# Design review: a nanobody against acylphosphatase

The target was an acylphosphatase from Pseudomonadota.

Target sequence: MQFQNILQFDKARWMMAKRLTIEGRVQGVGYRASFAGTALALGLAGWVRNRRNGAVEACIDGDAAAIETIILWAKRGPPAALVRNVTIEDAGELLLSDGSFKILPTQ

Starting nanobody, numbered sequentially: EVQLVESGGGLVQPGRSLTLSCAASGSNFSNHWDGWYRQAPGKQRELVAAINSASELYADSVKGRFTISRDNAKNSIYLQMNSLRPEDTALYYCARLGGRGSRYSYWGQGTQVTVSS

This is the structural model for those sequences.
């Protein structure tokens, strides 16, 4: 019973998770650092990384209002960025971690 | 803990203006985000505008008509709404988003804006 209740509670938390694919001139312009700073200020957990195809990819989890805000921010990015597109997908399962936000290595 | 109280809603004719205010109390961090959200009957809540120390963000539906601002000394957030349209009719909420050591957003109880002839 204790494990089942904990798993149900954790699953409910993770249903807010989103995965973003950000395309445009978004690498080499401070995008990841600015995204991470915004996520931390909004209390969001997750990660952000460069992709070898030139995109930035992120996964975010947290309060629905904070997620809405960072998505709107992501469509603009830092001043030097030129964002062409932001694709948003439900992530399903997400971090079981300490709620941190990390910049991950390029994949 | 943060407490938020909205004011300034009302009934106005299309094309008119209103200013919404949100008085915040409790702990305050200088790098936090604040936002205005709205929900019309039968619709999902939507972000209207958000602000932090460096940025102002606007939904496309309100860009050029609405302006968010805040006064950190008064711990208050404002939404100037110009050129109001019937589709702006909604319950408007102020929110303080996340922040240091907190994964929760704080919400006011809302103020009604009705735009009708």
């Amino acid at each position: 019973m204790q494990f089942q209740n904990i798993l149900q509670f954790d699953k409910a938390r993770w249903m807010m998770a989103k995965r973003l694919t950000i395309e445009g001139r978004v690498q080499g312009v401070g995008y990841r650092a600015s995204f991470a700073g915004t996520a931390l200020a909004l209390g969001l957990a997750g990660w952000v990384r460069n992709r070898r195809n030139g995109a930035v990819e992120a996964c975010i989890d947290g309060d629905a209002a904070a997620i809405e805000t960072i998505i709107l921010w992501a469509k603009r990015g830092p001043p030097a960025a030129l964002v062409r597109n932001v694709t948003i997908e439900d992530a399903g399962e997400l971090l079981l971690s300490d709620g941190s936000f990390k910049i991950l290595p390029t994949q | 803990e943060v407490q938020l109280v909205e004011s300034g809603g009302g009934l106005v004719q299309p094309g008119r203006s209103l200013t919404l205010s949100c008085a915040a109390s409790g702990s305050n961090f200088s790098n936090h985000w604040d936002g205005w959200y709205r929900q019309a009957p039968g619709k999902q809540r939507e972000l209207v505008a958000a602000i932090n120390s460096a940025s102002e963000l606007y939904a496309d539906s309100v860009k050029g008509r609405f302006t968010i601002s805040r006064d950190n000394a008064k711990n208050s957030i404002y939404l100037q709404m110009n050129s109001l349209r019937p589709e702006d009719t909604a319950l408007y909420y102020c929110a303080r988003l996340g922040g240091r050591g907190s994964r929760y957003s704080y919400w006011g109880q809302g103020t009604q804006v009705t735009v009708s002839s």

All structures and binding changes were computed, not measured, and reflect how a prediction rated each variant's interface.

## 1. L57V+S105I

Binder Leu57 in CDR2 rested against target Leu72 and Trp73, while Ser105 in CDR3 hydrogen-bonded to target Asp63. The variant ranked lower than the starting design, which remained the incumbent. Val57 kept both neighbours, but Ile105 could only pack against Asp63, and binder Leu97 lost target Thr69. Replacing a hydroxyl with hydrocarbon beside a carboxylate was a likely cost.

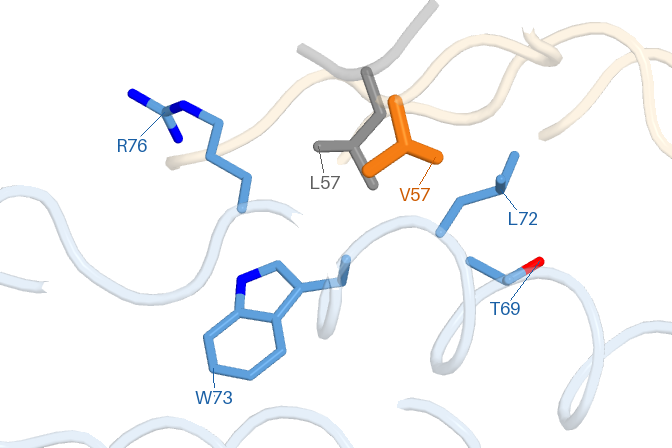
L57V near target Leu72 and Trp73, with the old side chain gray, the new one orange and target residues blue. Dashes in these pictures mark polar contacts in a single prediction; the discussion ignores those that don't recur across predictions.

## 2. R100P+R103S

In CDR3, Arg100 had no steady partner, and Arg103 grazed several target residues, including Gly43 and Asp63. The pair came out ahead in the prediction and was carried forward. The pose shifted: Pro100 settled against target Ala41, which binder Trp33 released, and Ser103 made only light contact. Proline may have stiffened the loop while adding a small nonpolar surface.

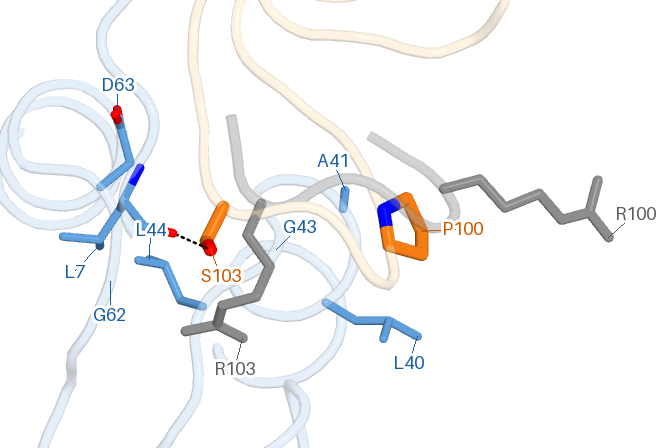
R100P+R103S near target Ala41, Gly43 and Asp63.

## 3. L57W+Y58G

CDR2's Leu57 lay on target Leu72 and Trp73, and neighbouring Tyr58 brushed Leu72. Predicted binding was far weaker, with no reliable pose. Tryptophan may have crowded the helix, or glycine may have loosened CDR2.

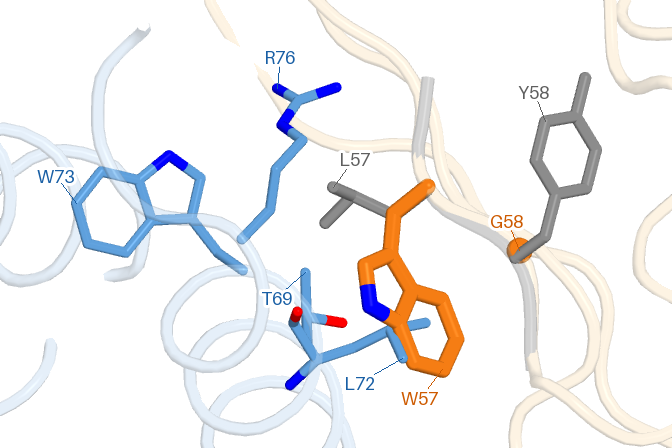
L57W+Y58G overlaid on the incumbent's pose, near target Leu72 and Trp73.

## 4. G99Q+P100L

Binder Gly99 skimmed target residues Leu40 through Gly43, and Pro100 sat against target Ala41. The calculation disfavored these CDR3 changes. Neither new residue held a contact, suggesting that the glycine-proline pair had shaped the loop to fit the end of this helix.

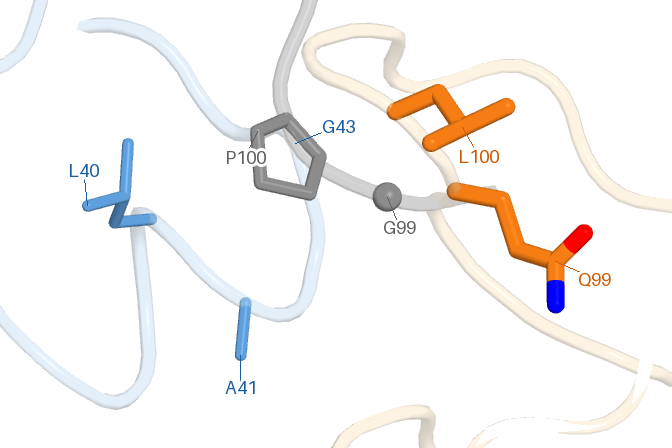
G99Q+P100L near target Leu40, Ala41 and Gly43.

## 5. S55R+S102G

Ser55 in CDR2 hydrogen-bonded to target Arg76, while Ser102 in CDR3 lightly touched target Leu42 and Gly43. This variant ranked far lower and could not be placed with confidence. Repulsion between the new arginine and Arg76 was plausible, though a looser CDR3 could also have contributed.

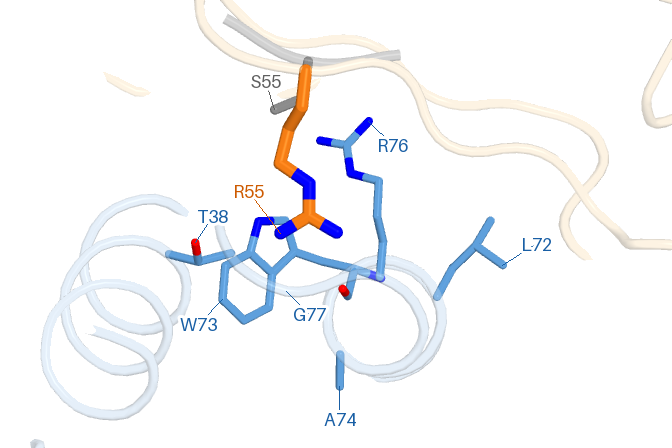
S55R overlaid on the incumbent's pose, near target Trp73 and Arg76.

## 6. L97I+G99D+S102T+S105T

Within CDR3, Leu97 contacted target Leu42, Ala65 and Thr69, Gly99 and Ser102 grazed the area around target Gly43, and Ser105 bonded to target Asp63. Predicted binding was essentially unchanged, so the incumbent stayed.

Ile97 traded Thr69 for target Ala66, Thr105 kept the hydrogen bond while reaching Ala65, and binder Trp33 gained target Ala41 and Trp73. Asp99 made only faint contact and Thr102 none, so gains and losses may have cancelled.

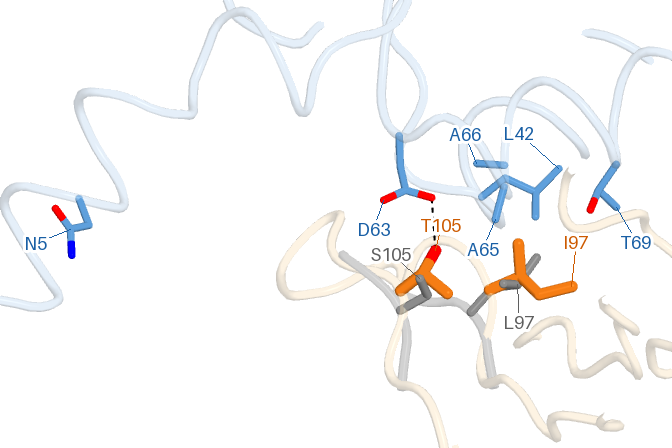
L97I+S105T near target Leu42, Asp63, Ala65 and Ala66.

## 7. E56L+L97T+G98E+Y104D

The backbone of CDR2's Glu56 bonded to target Arg76. In CDR3, Leu97 occupied the target's Leu42 patch, Gly98 bordered it, and Tyr104 brushed target Asp63. The variant came out far behind in the prediction, without a dependable pose. Possible causes included a more polar residue at 97 and new negative charges near Asp63.

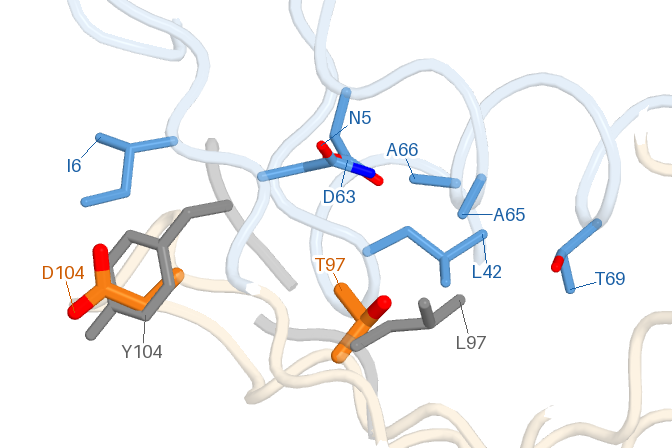
L97T+Y104D overlaid on the incumbent's pose, near target Leu42 and Asp63.

## 8. E56R+S103G

Binder Glu56 held target Arg76 through its backbone, and Ser103 lay at the edge of target Gly43 and Asp63. These changes were expected to reduce affinity. Arg56 kept the backbone bond, and binder Trp33 gained target Trp73, but binder Leu97 lost target Ala65. Positive charge beside Arg76 or a more mobile CDR3 may have been responsible.

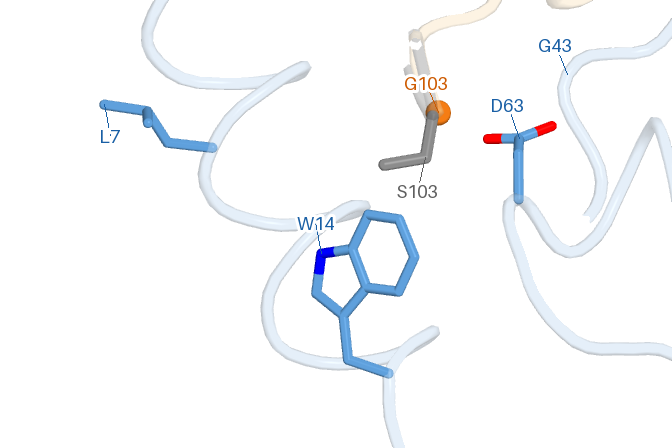
S103G near target Gly43 and Asp63.

## 9. Y58W+G98Y+Y104N+Y106S

Binder Tyr58, Gly98 and Tyr104 made glancing contacts with target Leu72, Ala41 through Gly43, and Asp63, respectively; Tyr106 had none. Predicted binding was much weaker. The replacements made faint contacts at most, while binder Leu97 lost target Thr69 and Ser105 lost its bond to Asp63. A ring in place of Gly98 could have distorted CDR3.

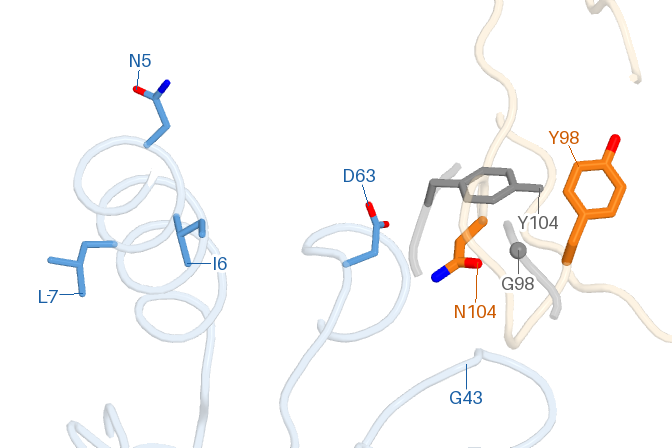
G98Y+Y104N near target Gly43 and Asp63.

## 10. S102G+S103T+Y104W+S105N

CDR3's Ser102, Ser103 and Tyr104 skirted the target around Gly43 and Asp63, and Ser105 hydrogen-bonded to Asp63. The variant ranked lower. Binder Gly101 gained a backbone bond to Gly43 and Trp33 reached target Trp73, but Asn105 scarcely met Asp63 and Leu97 left target Thr69. Those losses apparently outweighed the gains.

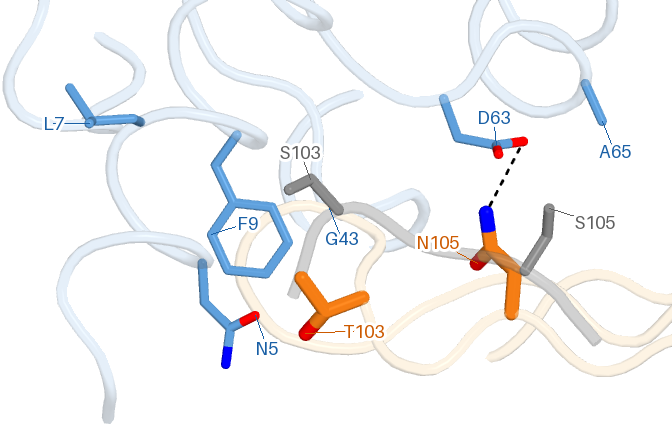
S103T+S105N near target Gly43, Asp63 and Ala65.

## 11. L97M+G98N+G99P+S105D

Binder Leu97 pressed on target Leu42, Ala65 and Thr69, both glycines ran lightly past Leu42, and Ser105 bonded to target Asp63. The calculation strongly disfavored this set and left its pose uncertain. Asp105 would probably have repelled Asp63, and replacing both glycines may have restricted the loop's turn.

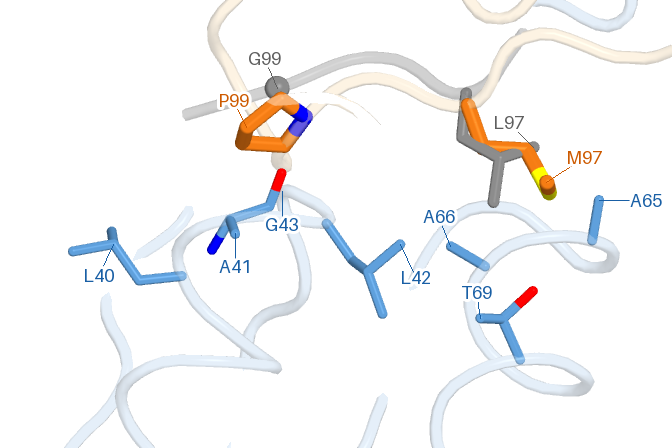
L97M+G99P overlaid on the incumbent's pose, near target Leu42 and Ala65.

## 12. W33Y+S55A+Y58A+G98L

Trp33 in CDR1 covered target Leu42 and Thr69, and binder Ser55 bonded to target Arg76. Binder Tyr58 and Gly98 made only marginal contacts. The variant ranked far below the incumbent, and no trustworthy pose emerged. A smaller ring at 33 may have covered less nonpolar surface, but its effect could not be separated from the rest.

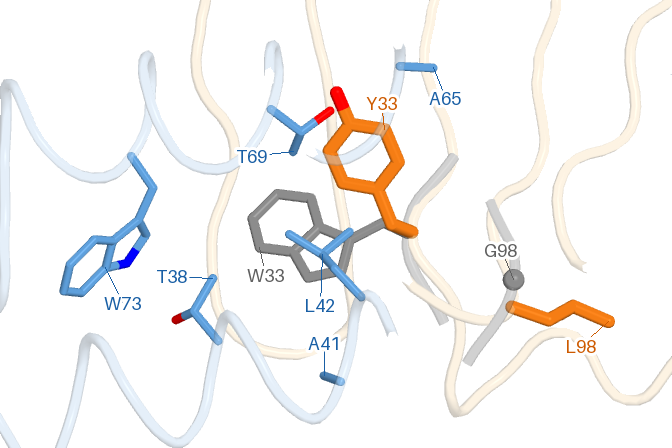
W33Y+G98L overlaid on the incumbent's pose, near target Leu42 and Thr69.

## 13. E56Q+Y58F+P100Y+S103V

Binder Glu56 made its backbone bond to target Arg76, Pro100 leaned on target Ala41, and Tyr58 and Ser103 touched the target lightly. The changes were expected to reduce affinity sharply. Gln56 lost the bond and Tyr100 found no partner, although binder Gly99 gained a backbone bond to Ala41. As in step 4, removing proline may have cost the loop its fit.

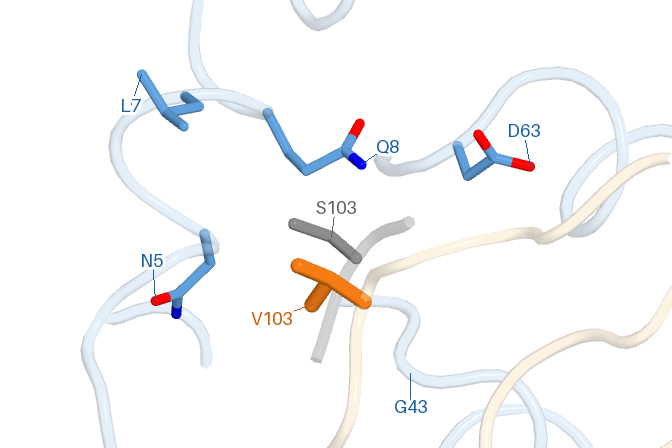
S103V near target Gly43 and Asp63.

## 14. N31D+L97I+G101E+S103R

Asn31 in CDR1 and Gly101 in CDR3 had no lasting contacts. Binder Leu97 lay on target Leu42, Ala65 and Thr69, and Ser103 grazed target Gly43 and Asp63. Predicted binding was stronger, and this variant became the incumbent.

Ile97 exchanged Thr69 for target Ala66, and the restored Arg103 hydrogen-bonded to the backbone of Gly43. The backbones of binder Gly99 and Ser105 gained bonds to target Leu42 and Asp63, respectively, suggesting a better-seated CDR3. Asp31 and Glu101 found no steady partners. Ile97 had also appeared in the neutral step 6, so the gain may have depended on the combination.

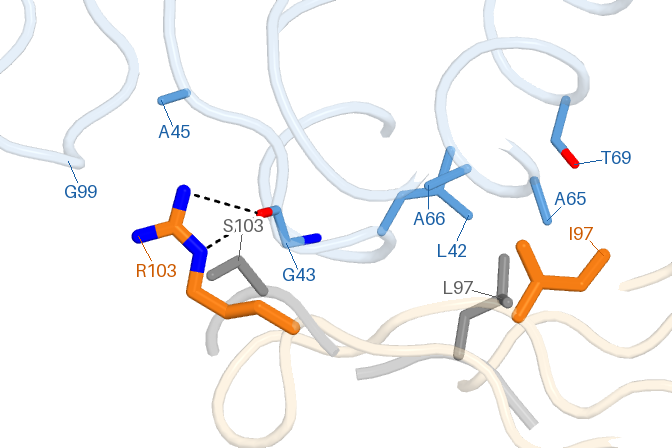
L97I+S103R near target Leu42, Gly43 and Ala66.

## 15. G98Y+G99V+R103L+S105V

Binder Gly98 brushed target Leu42, while binder Gly99, Arg103 and Ser105 hydrogen-bonded to target Leu42, Gly43 and Asp63, respectively. The prediction put this variant far behind, with no convincing placement. Leucine and valine lack side-chain hydrogen-bonding groups, and bulk at the glycines may have obstructed the backbone's approach.

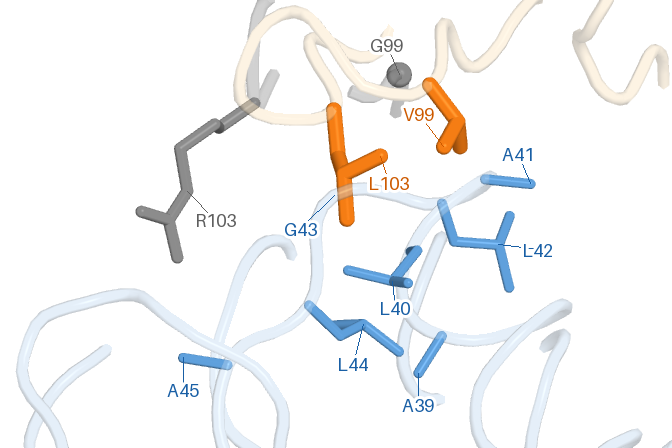
G99V+R103L overlaid on the incumbent's pose, near target Leu42 and Gly43.

## 16. D34M+S55V+Y104K+S105T

Asp34 in CDR1 had no steady target contact. Binder Ser55 and Ser105 bonded to target Arg76 and Asp63, respectively, and Tyr104 grazed Asp63. The calculation favored these changes, and all were kept.

Val55 packed against Arg76 in place of the hydrogen bond. Thr105 retained the bonds to Asp63 and added contact with target Ala65, probably through its extra methyl group. Lys104 only brushed Asp63 but may have offered a complementary charge. Contacts revealed no role for Met34.

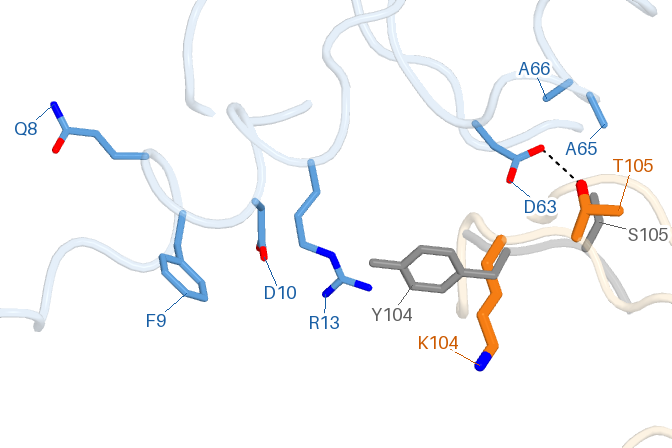
Y104K+S105T near target Asp63 and Ala65.

## 17. I97Y+K104R

Binder Ile97 nestled among target Leu42, Ala65 and Ala66, and Lys104 just reached target Asp63. The variant ranked lower. Tyr97 kept those neighbours and hydrogen-bonded to target Thr69, while Arg104 lost contact. Binder Gly99 and Thr105 lost their backbone bonds, and Trp33 traded target Trp73 for Ala41. The larger ring may have pushed CDR3 out of position.

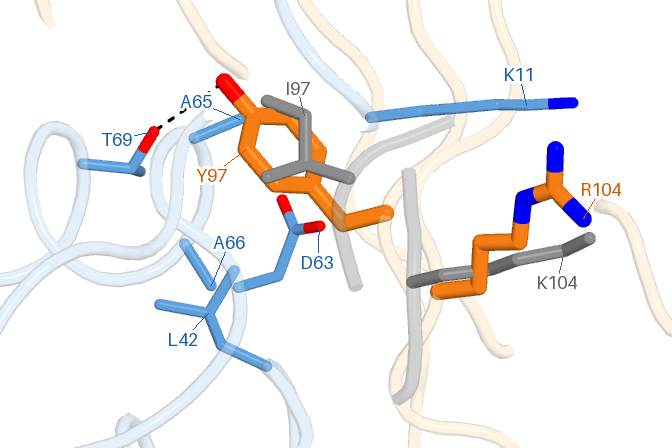
I97Y+K104R near target Leu42, Asp63 and Thr69, with the incumbent overlaid on the new pose.

## The final design and what the predictions favored

The design from step 16 was the best overall and ranked far above the start, with a confidently predicted interface. It carried N31D+D34M+S55V+L97I+R100P+G101E+Y104K+S105T.

Final sequence: EVQLVESGGGLVQPGRSLTLSCAASGSNFSDHWMGWYRQAPGKQRELVAAINSAVELYADSVKGRFTISRDNAKNSIYLQMNSLRPEDTALYYCARIGGPESRKTYWGQGTQVTVSS

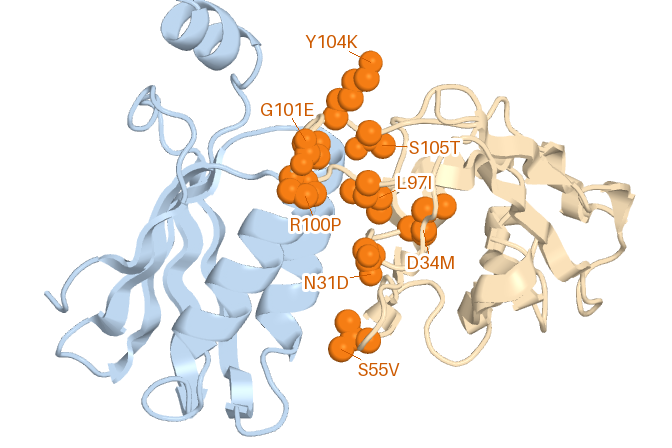
The final complex, with the target pale blue, the binder pale orange and side chains differing from the start as orange spheres.

Every step combined changes, so preferences at single positions remained inferences. The predictions favored nonpolar cover for the target's helices: binder Trp33 on Thr38, Leu42, Thr69 and Trp73, binder Leu57 on Leu72 and Trp73, and binder Val55 against Arg76. From the framework, Tyr37 and Trp107 met target Ala65, and Leu47 met target Glu68 and Leu72.

In CDR3, they favored isoleucine or leucine at 97, glycines at 98 and 99 beside target Leu42, proline at 100, and a small hydroxyl side chain at 105 for target Asp63. Arg103 suited the final loop, where it lay against target Gly43 and bonded to the backbone of the target's own Gly99.

They disfavored variants with arginine at 55 or 56 near target Arg76, aspartate at 104 or 105 near target Asp63, or an aromatic ring at 57 or 97. Every variant that replaced binder Tyr58 or Gly98 ranked far lower, so the predictions favored keeping both despite their slight contacts.